Client: The target is a DUF1292 domain-containing protein from Proteinivorax.

Target sequence: MTYNLKDLKEKHRKNKDTISLTLHNNKEVKCDVLSIFTVKNKEYIAVLPKKSETVLLYRYNERNYSPVLTNIEDSREYALVSHRFMKLNQ

Starting nanobody sequence: QVQLQESGGGLVQPGGSLRLSCAASGSISSIYVMGWYRQTPGNQRELVATIDKDGDIIYADSLKGRFTISRENAENTVYLQMNSLKPEDTAIYYCKYMMKSSPNSIKLYWGQGTQVTVSS

The two are predicted to dock like this:
């Protein structure tokens, strides 16, 4: 069984996507997906929670064909990722 | 914490020019992007132009050549020079800033908008 990550990214790019995420505080939050992108061979996702003006950035992985998001704990990694997000989402 | 104030809108005849300004005030942090969007009733806001912290500029394709974005970093102010205005340019123009925010988040700010009307 083979899944094409390119098709998944293209689906997100073509349509406005809303995704429900379970955050580390166990709260479920509906978010708009702004971008899924790559920095140094790792994937990241930028989301905007509903009724918010604060963009959140996470590492993006797929496990069992479902997205898994984890925090970016390293400050230098976050600086690179936020700069890449800036370039992509003007 | 941060307020954006647009100015420079108004009524102008076709072929005329306007210069919009947007100044940020309050607790200003590192500004990633400054830009202009516009909106007509019943439609989504559409990109007009952006300038980022690296100096890179993006224009909407249909507006390139008539509009010029610039900035004044010392005053946290972005400008939009609009030349050869047409009736289809009539819209509410919004400025938008993207800023780094503590702790390591990104905040999006919108101005309240300024009306531009191009009519005989």

Consultant: Every structure and binding outcome here comes from computation, not from measurement.

Client: What do the binder mutations V33Y, K107R and L108R do together?

Consultant: They are expected to make little difference, so the starting design stays. In CDR3, R108 keeps the backbone hydrogen bond to target E53 and adds a salt bridge to it, while R107 also rests against E53. But the binder shifts: position 33 trades target Q90 for M86, and CDR2 loses several contacts with Q90. The gains and losses may cancel.

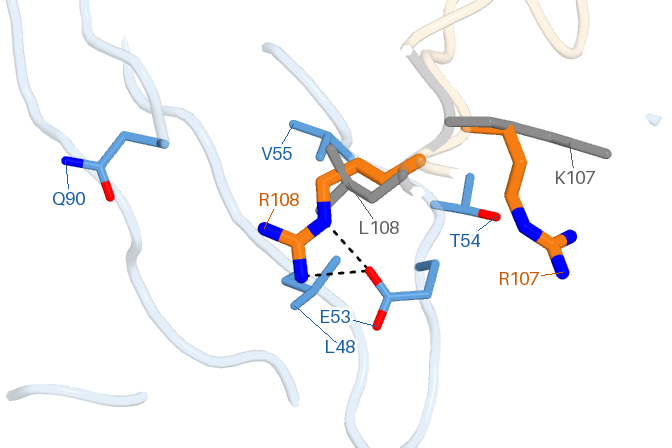
Binder mutations L108R and K107R near target E53, T54 and V55, with old side chains gray, new ones orange and target residues blue. Each close-up shows one of several predicted models, with close polar atoms joined by dashes; the text goes by what most predictions agree on, which may be fewer bonds.

Client: What about S105W, K107I and L108H?

Consultant: This variant is expected to hurt badly. Binder S105 and K107 only graze the target, whereas L108 lies against target V55. Polar histidine may suit that valine poorly, or tryptophan may crowd the loop, but with no reliable placement of the variant, neither explanation is established.

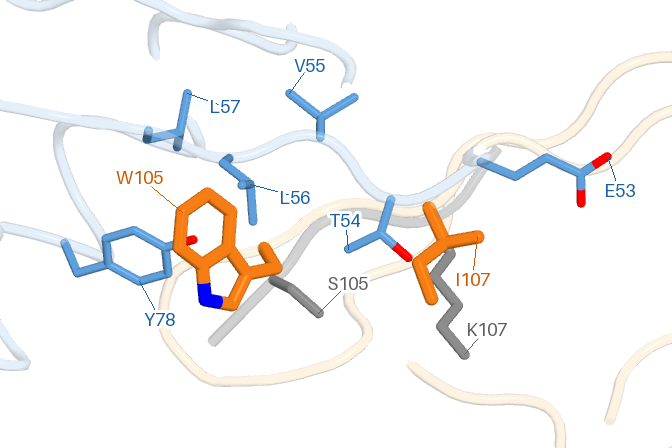
Binder S105W and K107I, overlaid on the earlier pose, near target T54, V55 and Y78.

Client: And D54T alone?

Consultant: That one mutation is expected to hurt greatly. In CDR2, D54 hydrogen-bonds to target H83 and forms a salt bridge with target K87. The new contacts are uncertain, but threonine has no charge, which suggests that the starting pose relies on a carboxylate facing this part of the helix.

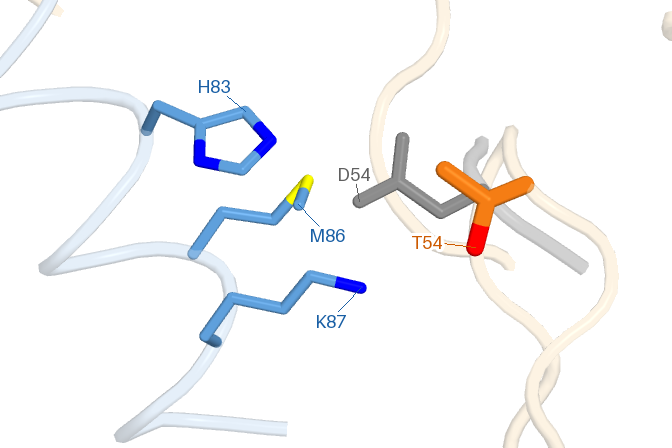
Binder D54T, overlaid on the earlier pose, near target H83 and K87.

Client: How does the nearby D52T fare?

Consultant: It too is expected to hurt severely, leaving no dependable pose. Binder D52 touches target M86, pairs with the charge of K87 and hydrogen-bonds to Q90. Threonine branches close to the backbone and probably cannot reach the same polar partners.

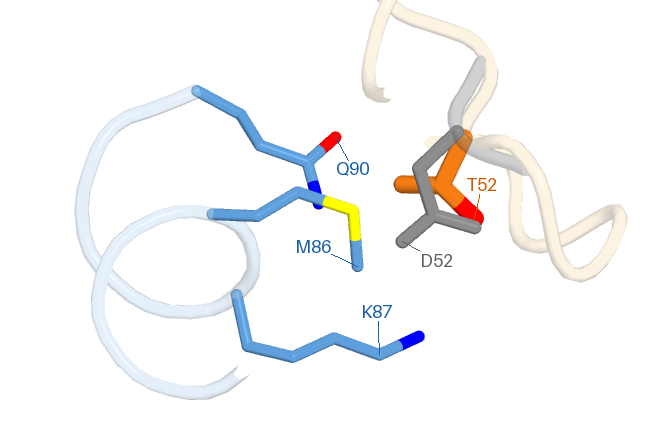
Binder D52T, overlaid on the earlier pose, near target M86, K87 and Q90.

Client: What happens with Y32F, T50D and S105G?

Consultant: Together they are expected to hurt a great deal. Phenylalanine lacks the hydroxyl of binder Y32, a hydrogen-bond partner of target S82. Aspartate puts a charge where binder T50 bonds to target Q90, and glycine loosens CDR3. Any of these could explain why the variant has no clear placement.

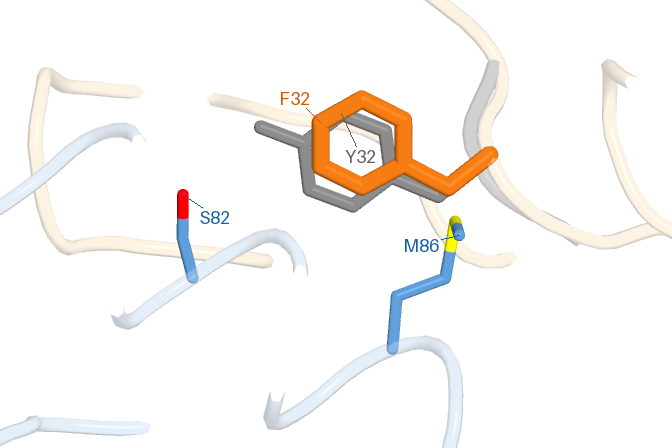
Binder Y32F, overlaid on the earlier pose, beside target S82 and M86.

Client: Suppose the mutations are Y32S, K53N and I106F.

Consultant: They are expected to hurt heavily. Binder Y32 and K53 both lean on target M86, and shorter replacements may leave it uncovered. Binder I106 nestles among target V55, S82 and F85, where a rigid ring may not fit. The modelled complex is too uncertain to separate these effects.

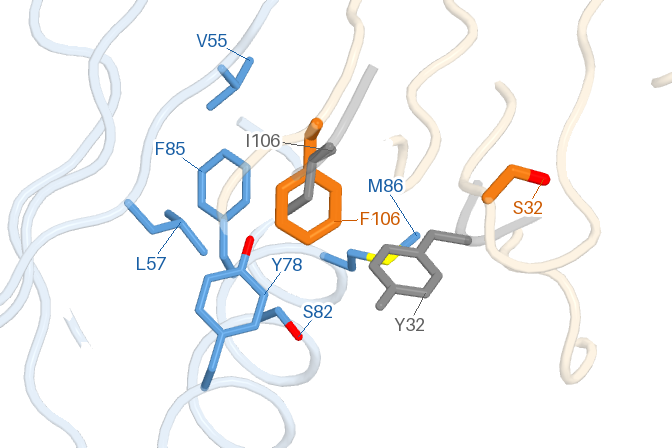
Binder I106F and Y32S with target V55, S82, F85 and M86.

Client: How about V33T, I106L and K107D?

Consultant: This set is also expected to hurt badly, and yields no trustworthy pose. Threonine adds polarity where binder V33 meets target Q90, and leucine reshapes the side chain lying against target V55 and F85. Aspartate at binder position 107 might also be repelled by target E53.

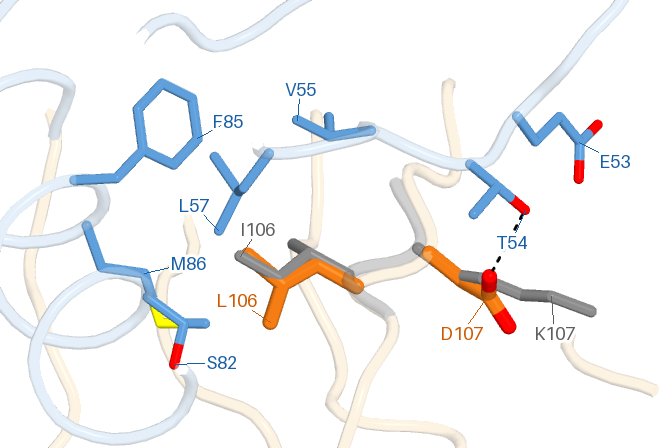
Binder I106L and K107D with target E53, V55 and F85.

Client: And I106V with K107L?

Consultant: The pair is expected to hurt sharply. Valine is one carbon smaller and may underfill the space by target V55 and F85, while leucine removes a positive charge near target E53. No firm pose emerges. Position 106 looks sensitive to shape, although none of these variants changes it alone.

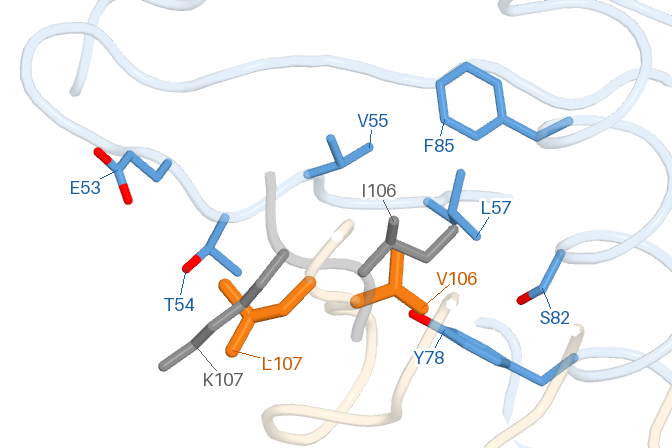
Binder I106V and K107L with target E53, T54, V55 and F85.

Client: What comes of V33S, K53R and S105G?

Consultant: They are expected to hurt greatly, so the start remains the best design so far. Serine offers target Q90 less surface than valine does, arginine alters a side chain resting on target M86, and glycine may make CDR3 too flexible. Without a credible pose, the cause stays open.

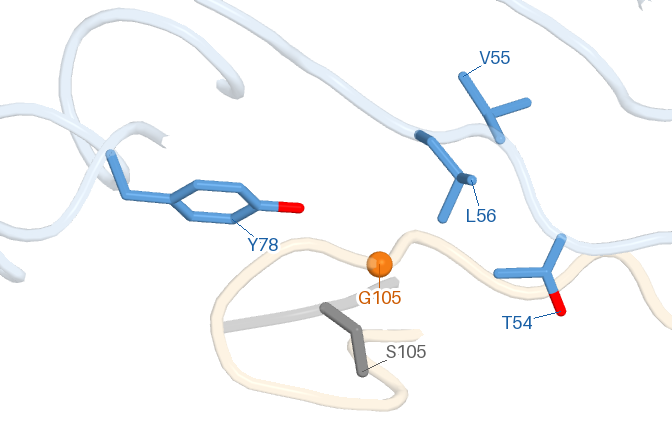
Binder S105G near target T54, V55 and Y78.

Client: What about I51K, D52Q and S105N?

Consultant: This variant is expected to help, and all three mutations carry forward in the best design so far. Binder Q52 exchanges aspartate's salt bridge for hydrogen bonds to target K87 and to the backbone of M86 and K87. A longer amide that can donate hydrogen bonds plausibly suits the end of this helix, though it cannot take sole credit. Binder K51 makes no lasting contact, and N105 only brushes target T54. Elsewhere, binder K107 settles against T54, while V33 leaves target Q90.

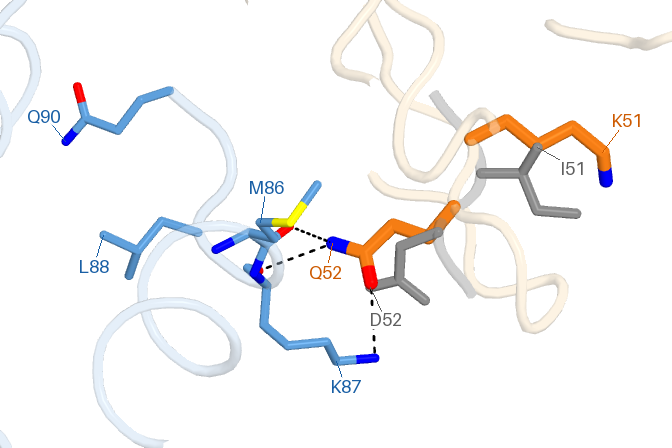
Binder D52Q and I51K with target M86, K87 and Q90.

Client: From that design, what do N104L, N105S and L108R do?

Consultant: They are expected to hurt severely, with no reliable pose. Binder N104 rests on target Y78, and L108 now lies against target L34 and V55. Arginine may be unwelcome on that hydrophobic patch, but the first variant tolerates it, so the surrounding sequence or the other two mutations probably matter.

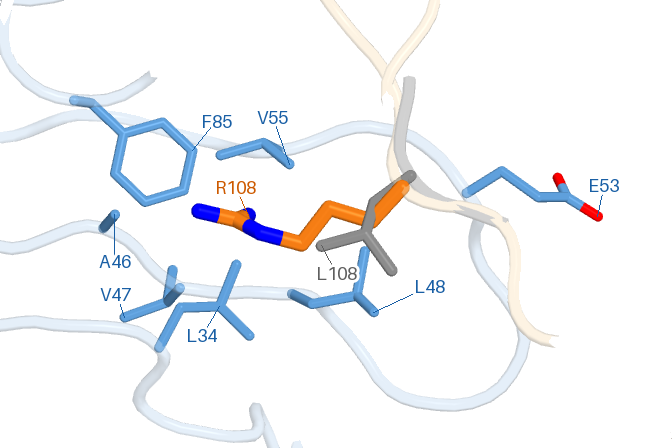
Binder L108R, overlaid on the earlier pose, near target L34, L48, E53 and V55.

Client: And L108M by itself?

Consultant: Methionine is expected to help, and it joins the best design so far. It keeps the contact with target L34 and the backbone bond to E53, but gives up V55. Binder T50 gains a hydrogen bond to target N89, K100 meets target M86 and I106 reaches target L57, while Q52 loses a bond to target K87. The flexible side chain may let the wider interface settle differently.

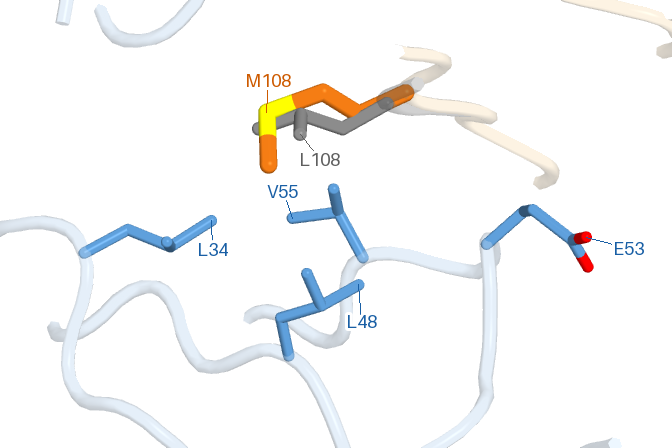
Binder L108M with target L34, L48, E53 and V55.

Client: What if M99Q comes with the reversal M108L?

Consultant: The combination is expected to help, making this the best design so far. The restored leucine touches both L34 and L48 of the target, and Q99 skims target M86 where methionine had no stable contact. Binder P103 gains contacts with target A79 and S82, and I106 with target F85. Binder Y32 leaves M86, and D54 and D56 lose their salt bridges to target K87, so those seem dispensable in this pose. Since L108M helps alone, the gain may depend on Q99, perhaps through the shape of CDR3.

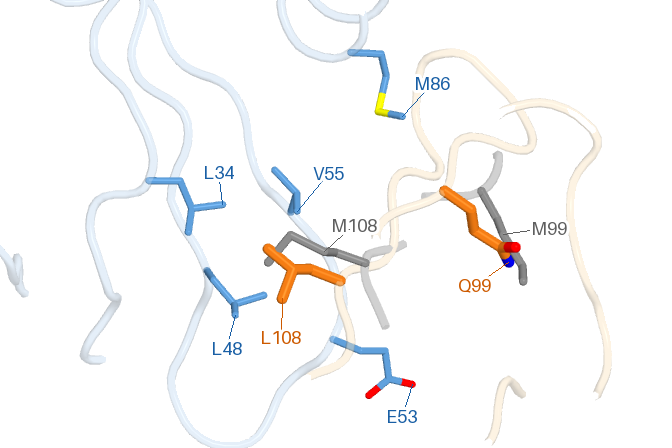
Binder M108L and M99Q with target L34, L48 and M86.

Client: How do Q52D and I58V compare with that?

Consultant: They are expected to hurt and are not kept. Binder D52 and D56 regain salt bridges to target K87, but Q52's hydrogen bond to the target M86 backbone disappears, and neither position 52 nor the shorter V58 holds target N89. Fitting around the helix end appears to be worth more here than pairing charges.

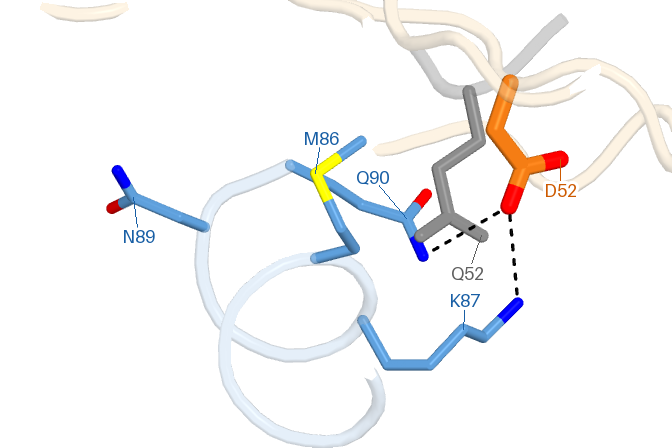
Binder Q52D with target M86, K87 and N89.

Client: What does N104R do?

Consultant: It is expected neither to help nor to hurt, so asparagine stays. Both side chains lie against target Y78, and arginine adds a hydrogen bond to the backbone of target I72. The cost of ordering a long side chain may offset that bond.

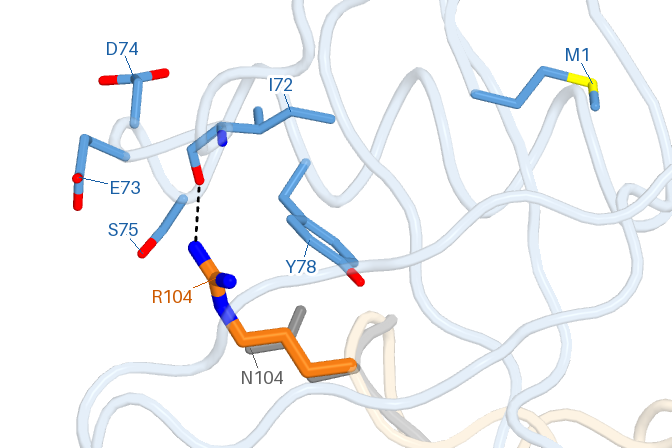
Binder N104R near target I72 and Y78.

Client: And I58L with L108V?

Consultant: These are expected to hurt badly, and the binder can no longer be placed with confidence. Binder I58 sits against target N89, and L108 spans target L34 and L48. Valine may be too short for those leucines, or the altered branching at 58 may fit poorly. Staying hydrophobic is apparently not enough.

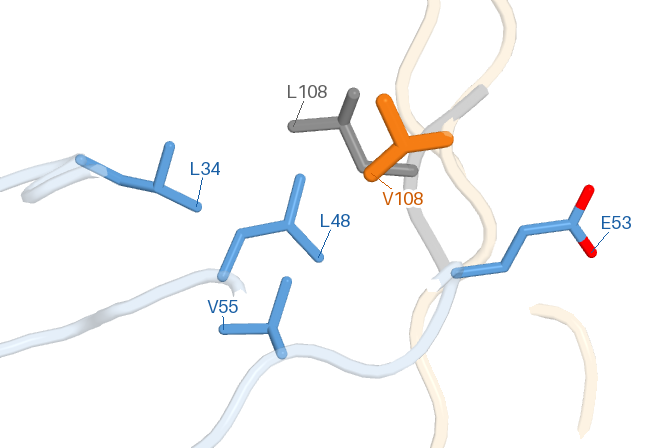
Binder L108V with target L34, L48 and V55.

Client: What about T50Y?

Consultant: On its own it is expected to hurt greatly. Binder T50 hydrogen-bonds to both the backbone and the side chain of target N89. Tyrosine gives no settled pose, probably because its ring crowds the target's tail and carries the hydroxyl too far out.

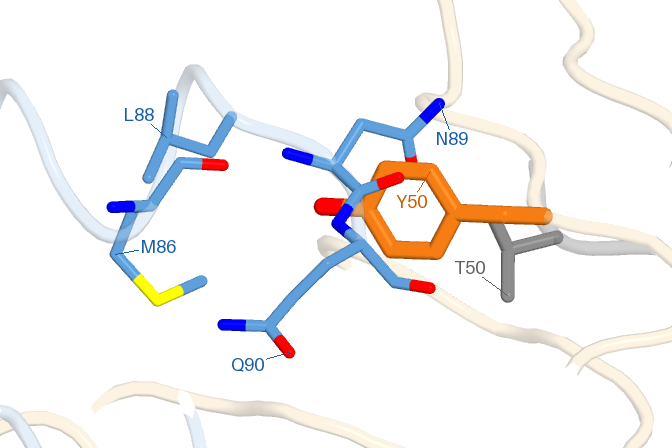
Binder T50Y, overlaid on the earlier pose, near target N89 and Q90.

Client: How does S101P fare?

Consultant: Proline is expected to hurt, so it is dropped. Neither residue steadily touches the target, but binder P103 loses its hold on target A79 and S82, while K100 picks up S82 and L108 adds target V55. Proline restricts the backbone and may bend CDR3 into a less suitable shape.

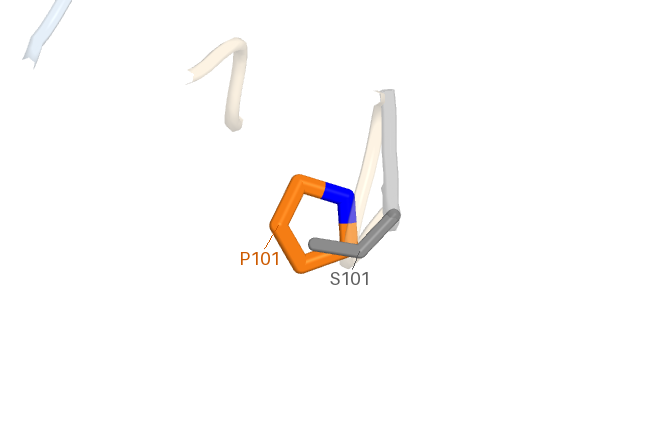
Binder S101P, with no target residue close enough to be drawn.

Client: What do I58V, N104R and N105S do together?

Consultant: No real change is expected, and the best design so far stands. Binder R104 keeps target Y78 and bonds to the backbone of I72 and E73, but V58 scarcely reaches target N89, and position 105 still has no stable contact. Binder K100 moves from target M86 to S82, L108 adds target V55, and P103 loses target A79 and S82. The new contacts seem only to balance the lost ones.

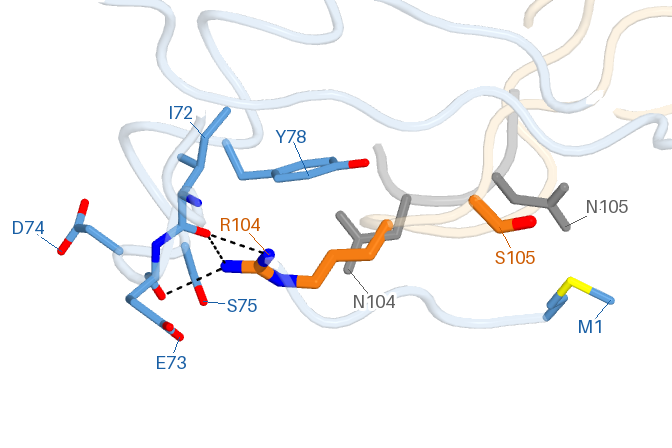
Binder N104R and N105S near target I72, E73 and Y78.

Client: Which design is best overall?

Consultant: It is the one carrying I51K, D52Q, M99Q and S105N, with leucine back at 108. Its predicted binding is far better than the start's, and its interface is modelled with confidence.

Final sequence: QVQLQESGGGLVQPGGSLRLSCAASGSISSIYVMGWYRQTPGNQRELVATKQKDGDIIYADSLKGRFTISRENAENTVYLQMNSLKPEDTAIYYCKYMQKSSPNNIKLYWGQGTQVTVSS

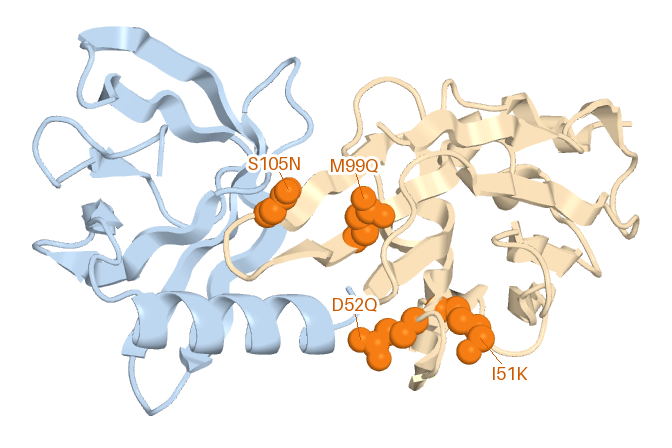
The final complex, with the target pale blue, the binder pale orange and side chains that differ from the start as orange spheres.

Client: So what does this target want from a binder?

Consultant: The predictions favor a CDR3 that pairs its backbone with target E53 and V55 and covers the neighboring hydrophobic surface. In the binder, that means isoleucine at 106 against target V55 and F85, and leucine or methionine at 108 against target L34. Binder M98, K100, P103 and N104 line the helix from target Y78 to M86, with arginine tolerated at 104, while K107 meets target E53 and T54.

In CDR2, they favor a close fit around the helix end and tail: a small hydroxyl side chain at 50, glutamine at 52 and isoleucine at 58, all meeting target N89. Aspartate at binder position 54 matters in the starting pose, although the best design does without its salt bridge.

They disfavor tyrosine at 50, threonine at 52 or 54, and proline at 101. Reshaping 106 or shortening 108 also looks risky, though that evidence comes only from combined mutations. Extra salt bridges and hydrogen bonds bring no predicted gain in the variants that loosen CDR2's contact with the target's tail.